The target was a DUF309 domain-containing protein from Chloroflexota.

Target sequence: MREFYSIPIHPRALKGIQLYNQQQYFEAHEELELAWREEHGPIRELYRGILQVGVAYYHISKGNYRGGKIMLERAQRWLKPYPEVCLGIDVENLRSNANLVYQTLLSTPEENISNFITQLFKPILFSNRAK

Starting antibody Fv, numbered sequentially along each chain: VH: QVQLQQSDAELVKPGASVKISCKASGYTAIYLAMHWVKQKPEQGLEWIGYILQALGIIKYNEKFKGKATLTADKSSSTAYMQLNSLTSEDSAVYFCKMGASPYWGQGTTLTVSS VL: DIVMTQSQKFMSTSLGNRVSVTCKASQNIDNNVAWFQQKPGQSPKTLIYSADLQASGVPDRFTGSGSGTDFTLTINNVQSEDLAEYFCQQHYSGPRTFGGGTKLEIK

Predicted complex (target, then binder):
């Protein structure tokens, strides 16, 4: 039923998440992309969804409003099918945090992007059990 | 899950002012824009403006500048809209709405009558 | 101001059918449209934002499409509880204007 839970997380994806949690989003994207390229099973697009959230945060931090907006929209589509917890990753929290950034971005005038509150860029959490 | 609770209906006289509140239950009120919307019977919905506390941004529909004043209290997760110099044209239901939440506030009916 | 036009004020359909509500913007707004449902005597509820992104808890039978100036809300497998008025709204720039609404009747 939940085949995702029996698949070990790719070592490059773990490294990518560690970098993501240090707000090193460009480097995180490189590691997660390598995991994504090597993964051929149902977990593949979880890695892509994670890396695209990180790429979006990178764009926002560089003042690229449209790049951030597009990447968050894409990431939501990739992350949507996954359960609340997948490979020990709290995916529901990730989706919620990314959506908060997206909603804030929609309400931020493009000329104010340099003032964007990067405290909204939350780390990815690992969960023993989610509902 | 965010729920929005608005203050009770108001019956007021022309020329008065009213302050409508919208309390958010949930964790992120200051980071999401709180929008205010006017609905009159047989007329559509009109956007009044929004307040985004986290960035210090307030935007108004030009039609409502001077009529409406948006404020918020971070400690109570409550947004306010004050309507001034009321006339019968201000009689409407007023809604708050936060982000892309599927729910809006329940609405506050304002009746301005002599 | 950006004008949002819903050319059909009323639509009628039967349970189980597919219905499409349309909305046209007076200028290119990219994907910056939201769709709301308002049932009689109730406050509105957000269904779709950014043209095709479902709000949390909204049934999958509600889908959005379009870009630029032409946008569509599609309701698949219409249910009795879908009796409502449907509004579009642009969230691109200036005052966030609404369409005039489309009332859906279910026979």
């Amino acid at each position: 039923m939940r085949e995702f839970y029996s698949i070990p997380i790719h070592p490059r994806a773990l490294k990518g998440i560690q970098l993501y949690n240090q707000q090193q989003y460009f480097e995180a994207h490189e590691e997660l992309e390598l995991a994504w390229r090597e993964e051929h099973g149902p977990i593949r697009e979880l890695y892509r969804g994670i890396l695209q959230v990180g790429v979006a945060y990178y764009h926002i931090s560089k003042g690229n409003y449209r790049g951030g907006k597009i990447m968050l929209e894409r990431a939501q589509r990739w992350l949507k099918p996954y359960p609340e917890v997948c490979l020990g990753i709290d995916v529901e929290n990730l989706r919620s945090n990314a959506n908060l950034v997206y909603q804030t971005l929609l309400s931020t005038p493009e000329e104010n992007i340099s003032n964007f509150i990067t405290q909204l860029f939350k780390p990815i959490l690992f969960s023993n059990r989610a509902k | 899950q965010v729920q929005l609770q608005q203050s009770d209906a108001e019956l007021v006289k022309p020329g008065a002012s009213v302050k409508i509140s919208c309390k958010a239950s949930g964790y992120t009120a200051i980071y999401l824009a709180m929008h205010w919307v006017k609905q009159k019977p047989e007329q559509g919905l009109e956007w009044i403006g929004y307040i985004l506390q986290a960035l210090g941004i307030i935007k108004y529909n030009e039609k409502f500048k001077g009529k409406a004043t948006l404020t918020a209290d971070k400690s109570s997760s409550t947004a306010y809209m004050q309507l001034n110099s009321l006339t019968s044209e201000d009689s409407a239901v007023y809604f708050c709405k936060m982000g892309a939440s599927p729910y809006w506030g329940q609405g506050t009916t304002l009746t301005v009558s002599s | 101001d950006i004008v949002m036009t819903q050319s059909q004020k009323f639509m009628s359909t039967s349970l189980g059918n597919r219905v499409s509500v349309t909305c046209k913007a007076s200028q290119n707004i990219d994907n910056n449209v939201a769709w709301f449902q308002q049932k009689p005597g109730q406050s509105p509820k957000t269904l779709i934002y950014s043209a095709d992104l479902q709000a949390s808890g909204v049934p999958d039978r509600f889908t959005g499409s379009g870009s630029g100036t032409d946008f569509t809300l599609t309701i698949n497998n219409v249910q009795s509880e879908d009796l409502a008025e449907y509004f579009c709204q642009q969230h691109y720039s200036g005052p966030r204007t609404f369409g005039g609404g489309t009332k859906l009747e279910i026979k």

All structures and outcomes below were computed, and none was confirmed by experiment.

## Step 1: Heavy-chain 28, 31, 55 and light-chain 53

Heavy-chain Thr28→Leu, Tyr31→Thr and Leu55→Val with light-chain Leu53→Tyr gave a severely impaired predicted binder. The pose moved. Heavy-chain Leu28 reached target Leu100, and Thr31 met target Phe116 and Leu120, but the shorter Val55 lost target Thr108 and Ile117. Light-chain Leu53 had lain against target Glu73, Gln76, Arg77 and Tyr102, whereas tyrosine kept only Gln76. These losses probably outweighed the gains, and the starting design remained the reference.

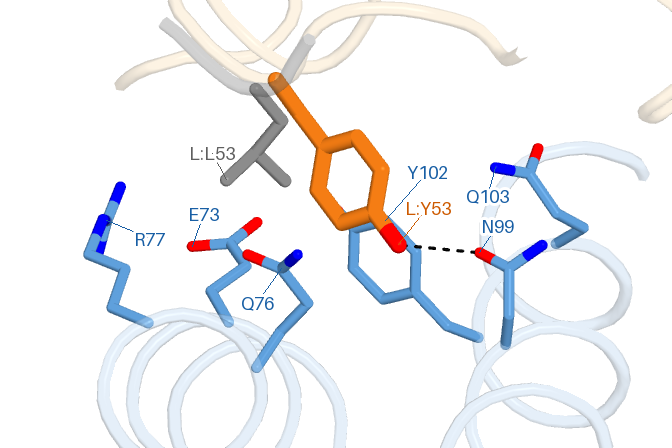
Light-chain Leu53→Tyr near target Glu73, Gln76, Arg77 and Tyr102, with the old side chain gray, the new one orange and target residues blue. These views use one predicted model apiece and draw its polar contacts as dashes; the text goes by what most predictions agree on, which may be fewer bonds.

## Step 2: Heavy-chain 32 and 52

Heavy-chain Leu32→Val with Leu52→Met underperformed the reference in the prediction. Either residue at 32 only grazed target Leu100, while the longer Met52 settled against target Thr108 and Phe116. That gain may have been offset elsewhere: heavy-chain Leu55 left target Ile117, and light-chain Asn31 lost its hydrogen bond to target Lys69.

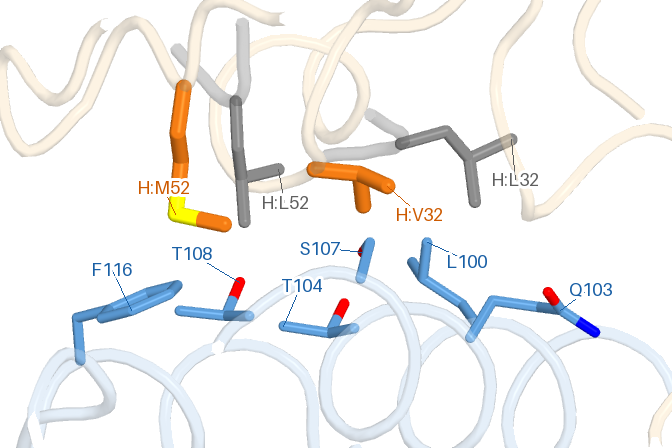
Heavy-chain Leu32→Val and Leu52→Met near target Leu100, Thr108 and Phe116.

## Step 3: Heavy-chain 28, 100, 101 and light-chain 53

Heavy-chain Thr28→Ser, Ala100→Asn and Ser101→Thr with light-chain Leu53→Phe likely favored complex formation, and this variant became the reference. Heavy-chain Ala100, in CDR-H3, had bonded to target Gln103 through its backbone; asparagine offered an amide that both hydrogen-bonded to Gln103 and rested against it. Light-chain Phe53 lost target Tyr102 but covered Glu73, Gln76 and Arg77, whose carbon stems can support a flat ring. Heavy-chain 28 and 101 made no lasting contact, leaving the other two substitutions as likelier contributors.

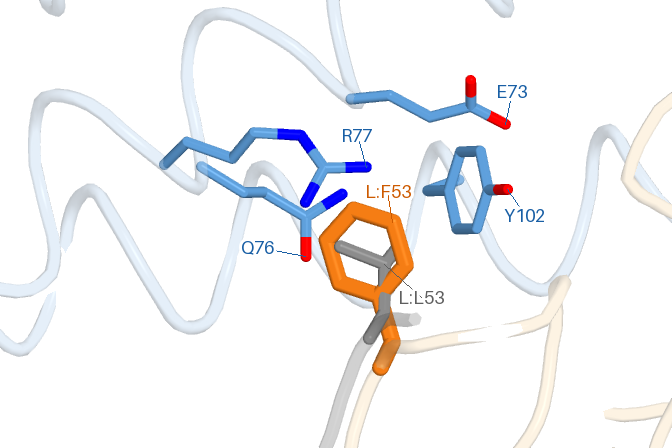
Light-chain Leu53→Phe with target Glu73, Gln76, Arg77 and Tyr102.

## Step 4: Light-chain 52 and 91

By the model's reckoning, light-chain Asp52→Glu with His91→Tyr made a far weaker binder than the reference. Asp52 had formed a salt bridge with target Arg77, and His91 had brushed target Leu106. Glutamate keeps the charge but reaches farther, which might have misaligned the bridge. The variant could not be placed reliably, so the cause stayed uncertain.

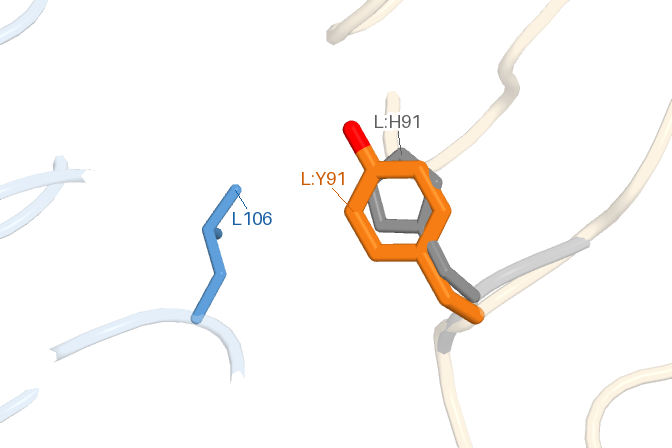
Light-chain His91→Tyr near target Leu106, with the variant laid onto the reference pose.

## Step 5: Light-chain 91 and 94

Light-chain His91→Tyr and Gly94→Phe, placed in the reference, shifted predicted binding sharply for the worse. Both enlarged CDR-L3, where His91 had only skimmed target Leu106 and Gly94 had no stable partner. No dependable pose emerged, and the old contacts did not explain the drop.

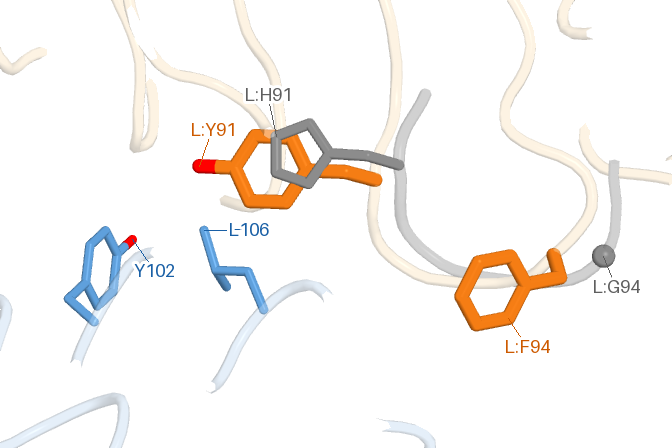
Light-chain His91→Tyr and Gly94→Phe with target Tyr102 and Leu106.

## Step 6: Heavy-chain 102 and light-chain 52, 55, 92

With heavy-chain Pro102→Arg and light-chain Asp52→Glu, Ala55→Asn and Tyr92→Asn, predicted affinity fell far below the reference. The pose was again unresolved. Only light-chain Asp52 had held a steady contact, with target Arg77, which made it a suspect, although removing the proline could also have reshaped CDR-H3.

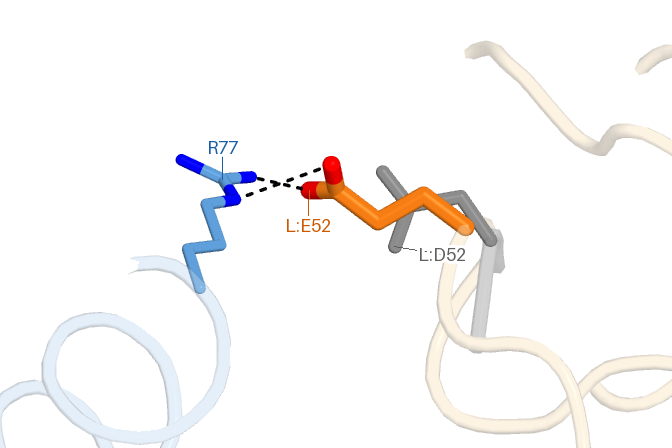
Light-chain Asp52→Glu beside target Arg77.

## Step 7: Heavy-chain 55 and light-chain 53

Heavy-chain Leu55→Arg with light-chain Phe53→Leu yielded an impaired predicted binder. Heavy-chain Leu55 had nestled among target Thr108, Phe116 and Ile117. Arginine hydrogen-bonded to Thr108 and the target's Asn112 backbone but lost Ile117, and its charge may have suited this largely nonpolar patch poorly. Light-chain Leu53 traded target Gln76 for Tyr102, so either substitution could have been responsible.

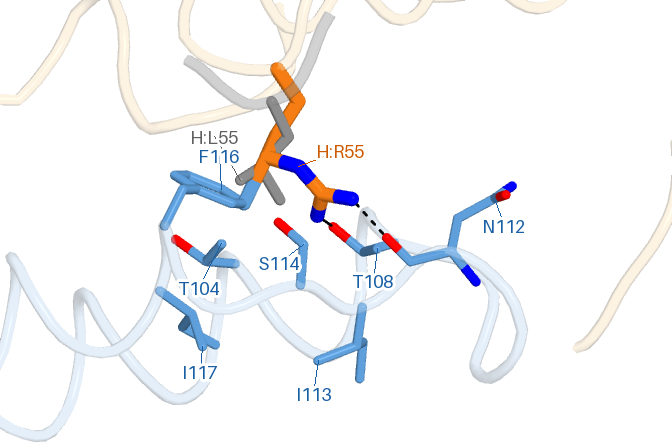
Heavy-chain Leu55→Arg among target Thr108, Asn112, Phe116 and Ile117.

## Step 8: Heavy-chain 31 and light-chain 30

Heavy-chain Tyr31→Asn with light-chain Asp30→Leu was predicted to trail the reference badly. Heavy-chain Tyr31 had lain against target Leu100 and Leu120, its backbone bonded to target Thr104, while light-chain Asp30 had paired with target Arg66. No trustworthy pose remained, plausibly because a large ring and a complementary charge disappeared together.

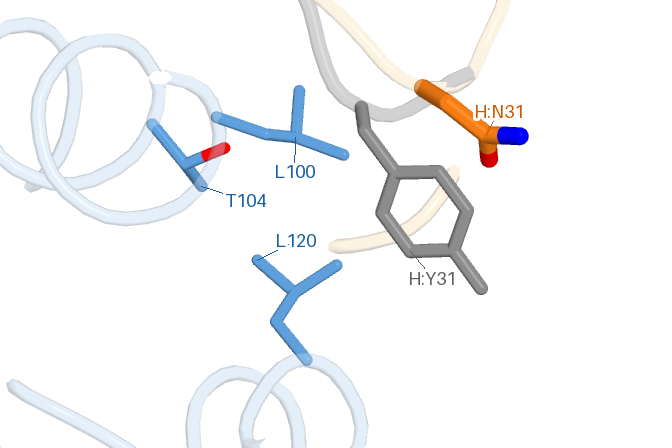
Heavy-chain Tyr31→Asn near target Leu100, Thr104 and Leu120, with the variant laid onto the reference pose.

## Step 9: Heavy-chain 100 and light-chain 49

Heavy-chain Asn100→Asp with light-chain Tyr49→Met likely disfavored complex formation, and strongly. Aspartate, lacking the amide's hydrogen-bond donor, held target Gln103 only through its own backbone. Light-chain Tyr49, a framework residue, had hydrogen-bonded to target Asn99 and Gln103 and leaned on Tyr102; methionine, with neither ring nor hydroxyl, scarcely reached Gln103. Both substitutions thus appeared to loosen the same polar site.

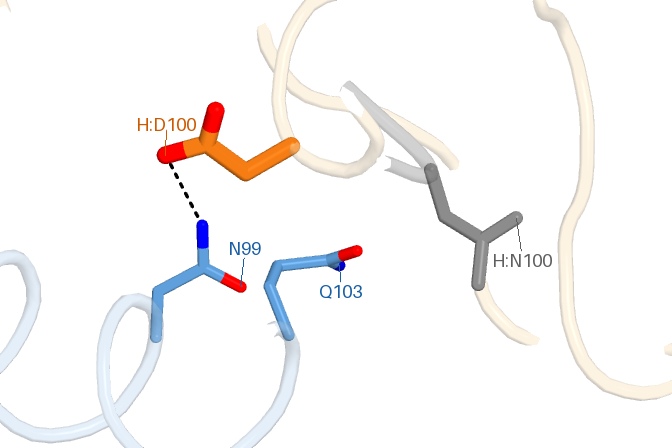
Heavy-chain Asn100→Asp near target Asn99 and Gln103, with the reference laid onto the new pose.

## Step 10: Light-chain 92 and 94

By the model's reckoning, light-chain Tyr92→Asn with Gly94→Phe bound more strongly, and the pair was carried into the reference. Neither residue at 92 held the target, but Phe94 met target Pro109, which glycine had not reached. Aromatic rings pack well on proline, a plausible source of the gain. Yet Phe94 had also appeared in step 5, so its value seemed to depend on its neighbors.

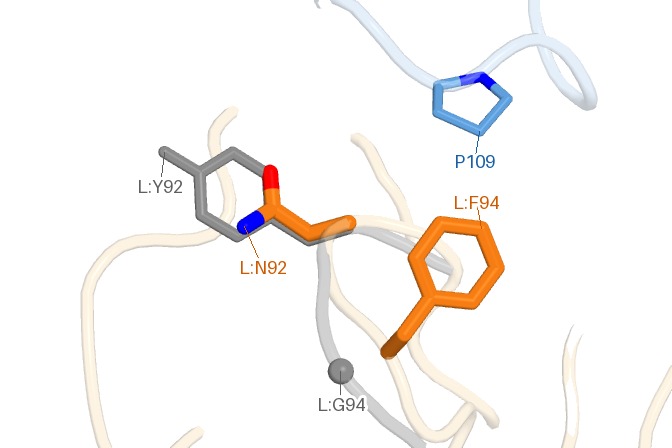
Light-chain Tyr92→Asn and Gly94→Phe near target Pro109.

## Step 11: Heavy-chain 27, 31 and light-chain 52, 96

Heavy-chain Tyr27→Gln and Tyr31→Phe with light-chain Asp52→Asn and Arg96→Leu shifted modelled binding steeply downward. Heavy-chain Tyr27 had covered target Leu100, and Tyr31 had contacted target Thr104, Ile117 and Leu120. Neutral light-chain Asn52 could not form a salt bridge with target Arg77, while Arg96 had merely grazed target Leu106. Without a credible pose, these effects could not be separated.

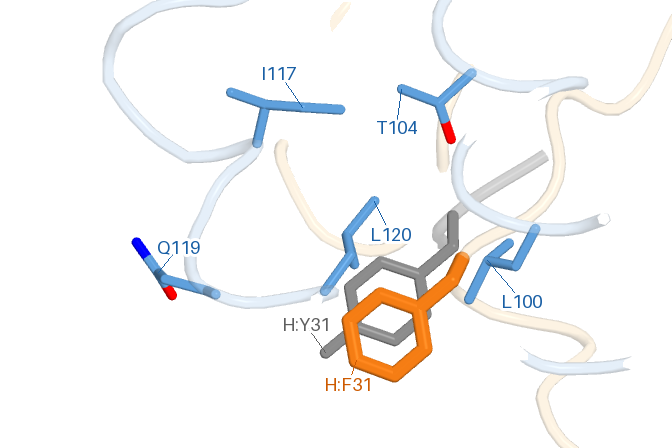
Heavy-chain Tyr31→Phe among target Leu100, Thr104, Ile117 and Leu120.

## Step 12: Heavy-chain 30 and light-chain 55, 91, 96

With heavy-chain Ile30→Tyr and light-chain Ala55→Asn, His91→Tyr and Arg96→Tyr, predicted affinity was roughly retained, and the reference stood. Heavy-chain 30 stayed out of contact, and light-chain Asn55 only brushed target Gln103. Light-chain Tyr91 rested on target Leu106 as histidine had, and Tyr96 remained marginal there. Tyr91 was therefore tolerable in this setting, despite steps 4 and 5.

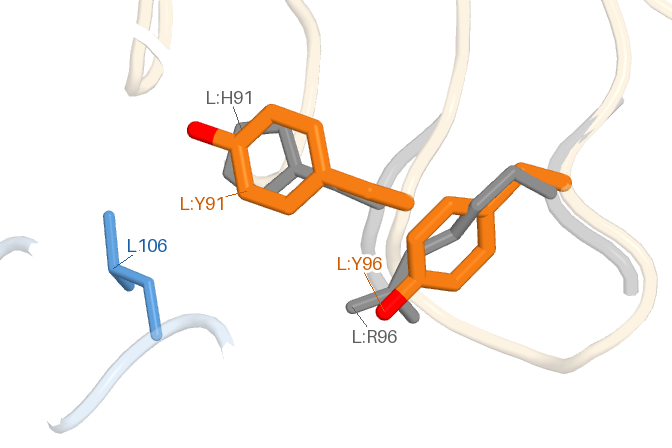
Light-chain His91→Tyr and Arg96→Tyr beside target Leu106.

## Step 13: Heavy-chain 100 and light-chain 53

Heavy-chain Asn100→Ala with light-chain Phe53→Leu produced a poorer predicted binder. Alanine lost the hydrogen bond to target Gln103, leucine lost target Gln76, and heavy-chain Lys59 no longer paired with target Glu111. This partial reversal of step 3 suggested that at least one of the two replaced residues mattered.

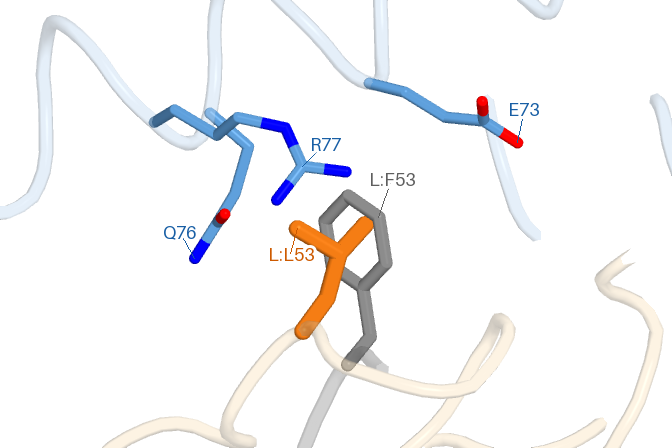
Light-chain Phe53→Leu with target Glu73, Gln76 and Arg77.

## Step 14: Heavy-chain 53, 100 and light-chain 94, 96

Heavy-chain Gln53→Pro and Asn100→Ala with light-chain Phe94→Leu and Arg96→Trp fell short of the reference in the prediction. Light-chain Leu94 kept target Pro109 and added Glu110, while light-chain Trp96 and heavy-chain Pro53 offered little or no contact. Heavy-chain Ala100 touched target Leu106 but gave up Gln103, again hinting that the amide mattered. Heavy-chain Tyr31 and Tyr50 also lost hydrogen bonds to the target.

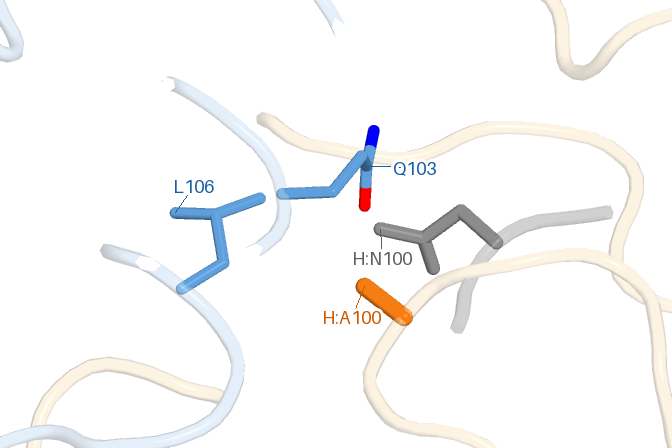
Heavy-chain Asn100→Ala near target Gln103 and Leu106.

## Step 15: Light-chain 49 and 50

Light-chain Tyr49→Trp with Ser50→Ala likely disfavored complex formation. Tryptophan packed against target Asn99 and Tyr102 but lost tyrosine's hydrogen bonds to Asn99 and Gln103. Alanine gave up serine's bond to Tyr102 and made a backbone bond to target Arg77. Bulk apparently did not compensate for the missing hydroxyls.

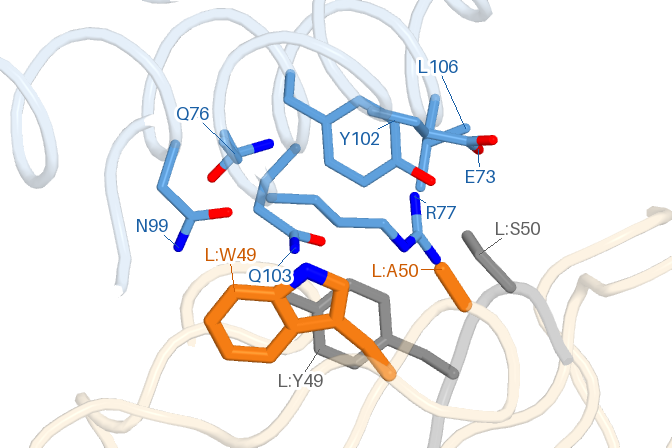
Light-chain Tyr49→Trp and Ser50→Ala near target Arg77, Asn99, Tyr102 and Gln103.

## The resulting design

The step 10 design was the best overall, predicted to bind far better than the start. It carried heavy-chain Thr28→Ser, Ala100→Asn and Ser101→Thr, and light-chain Leu53→Phe, Tyr92→Asn and Gly94→Phe.

Final sequence: VH: QVQLQQSDAELVKPGASVKISCKASGYSAIYLAMHWVKQKPEQGLEWIGYILQALGIIKYNEKFKGKATLTADKSSSTAYMQLNSLTSEDSAVYFCKMGNTPYWGQGTTLTVSS VL: DIVMTQSQKFMSTSLGNRVSVTCKASQNIDNNVAWFQQKPGQSPKTLIYSADFQASGVPDRFTGSGSGTDFTLTINNVQSEDLAEYFCQQHNSFPRTFGGGTKLEIK

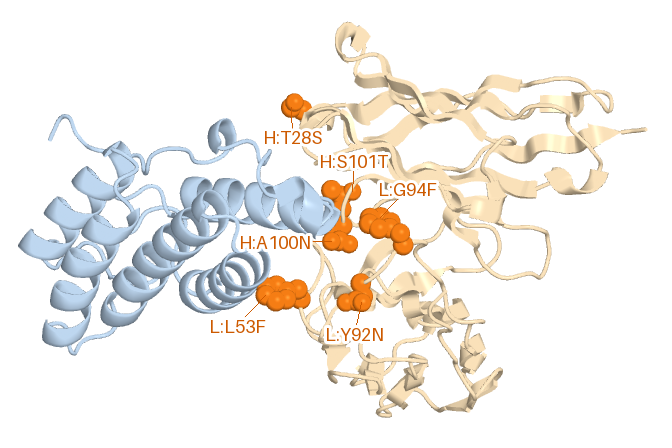
The final complex, with the target pale blue, the binder pale orange and substituted side chains as orange spheres.

## What the predictions favored

No substitution was tested alone, so these preferences are inferences. Around target Asn99, Tyr102 and Gln103, the predictions favored neutral hydrogen-bonding side chains: heavy-chain Asn100 and light-chain Tyr49 and Ser50. Target Arg66, Arg77 and Glu111 were met by opposite charges from light-chain Asp30, light-chain Asp52 and heavy-chain Lys59.

Rings or nonpolar side chains suited the remaining patches: light-chain Phe53 over target Glu73, Gln76 and Arg77, light-chain Phe94 on target Pro109, and heavy-chain Tyr27, Tyr31 and Leu55 across target Leu100, Leu120 and Ile117.

The predictions argued against lengthening or neutralizing light-chain Asp52, removing the amide or hydroxyls at the polar site, replacing heavy-chain Tyr31, and shortening or charging heavy-chain Leu55.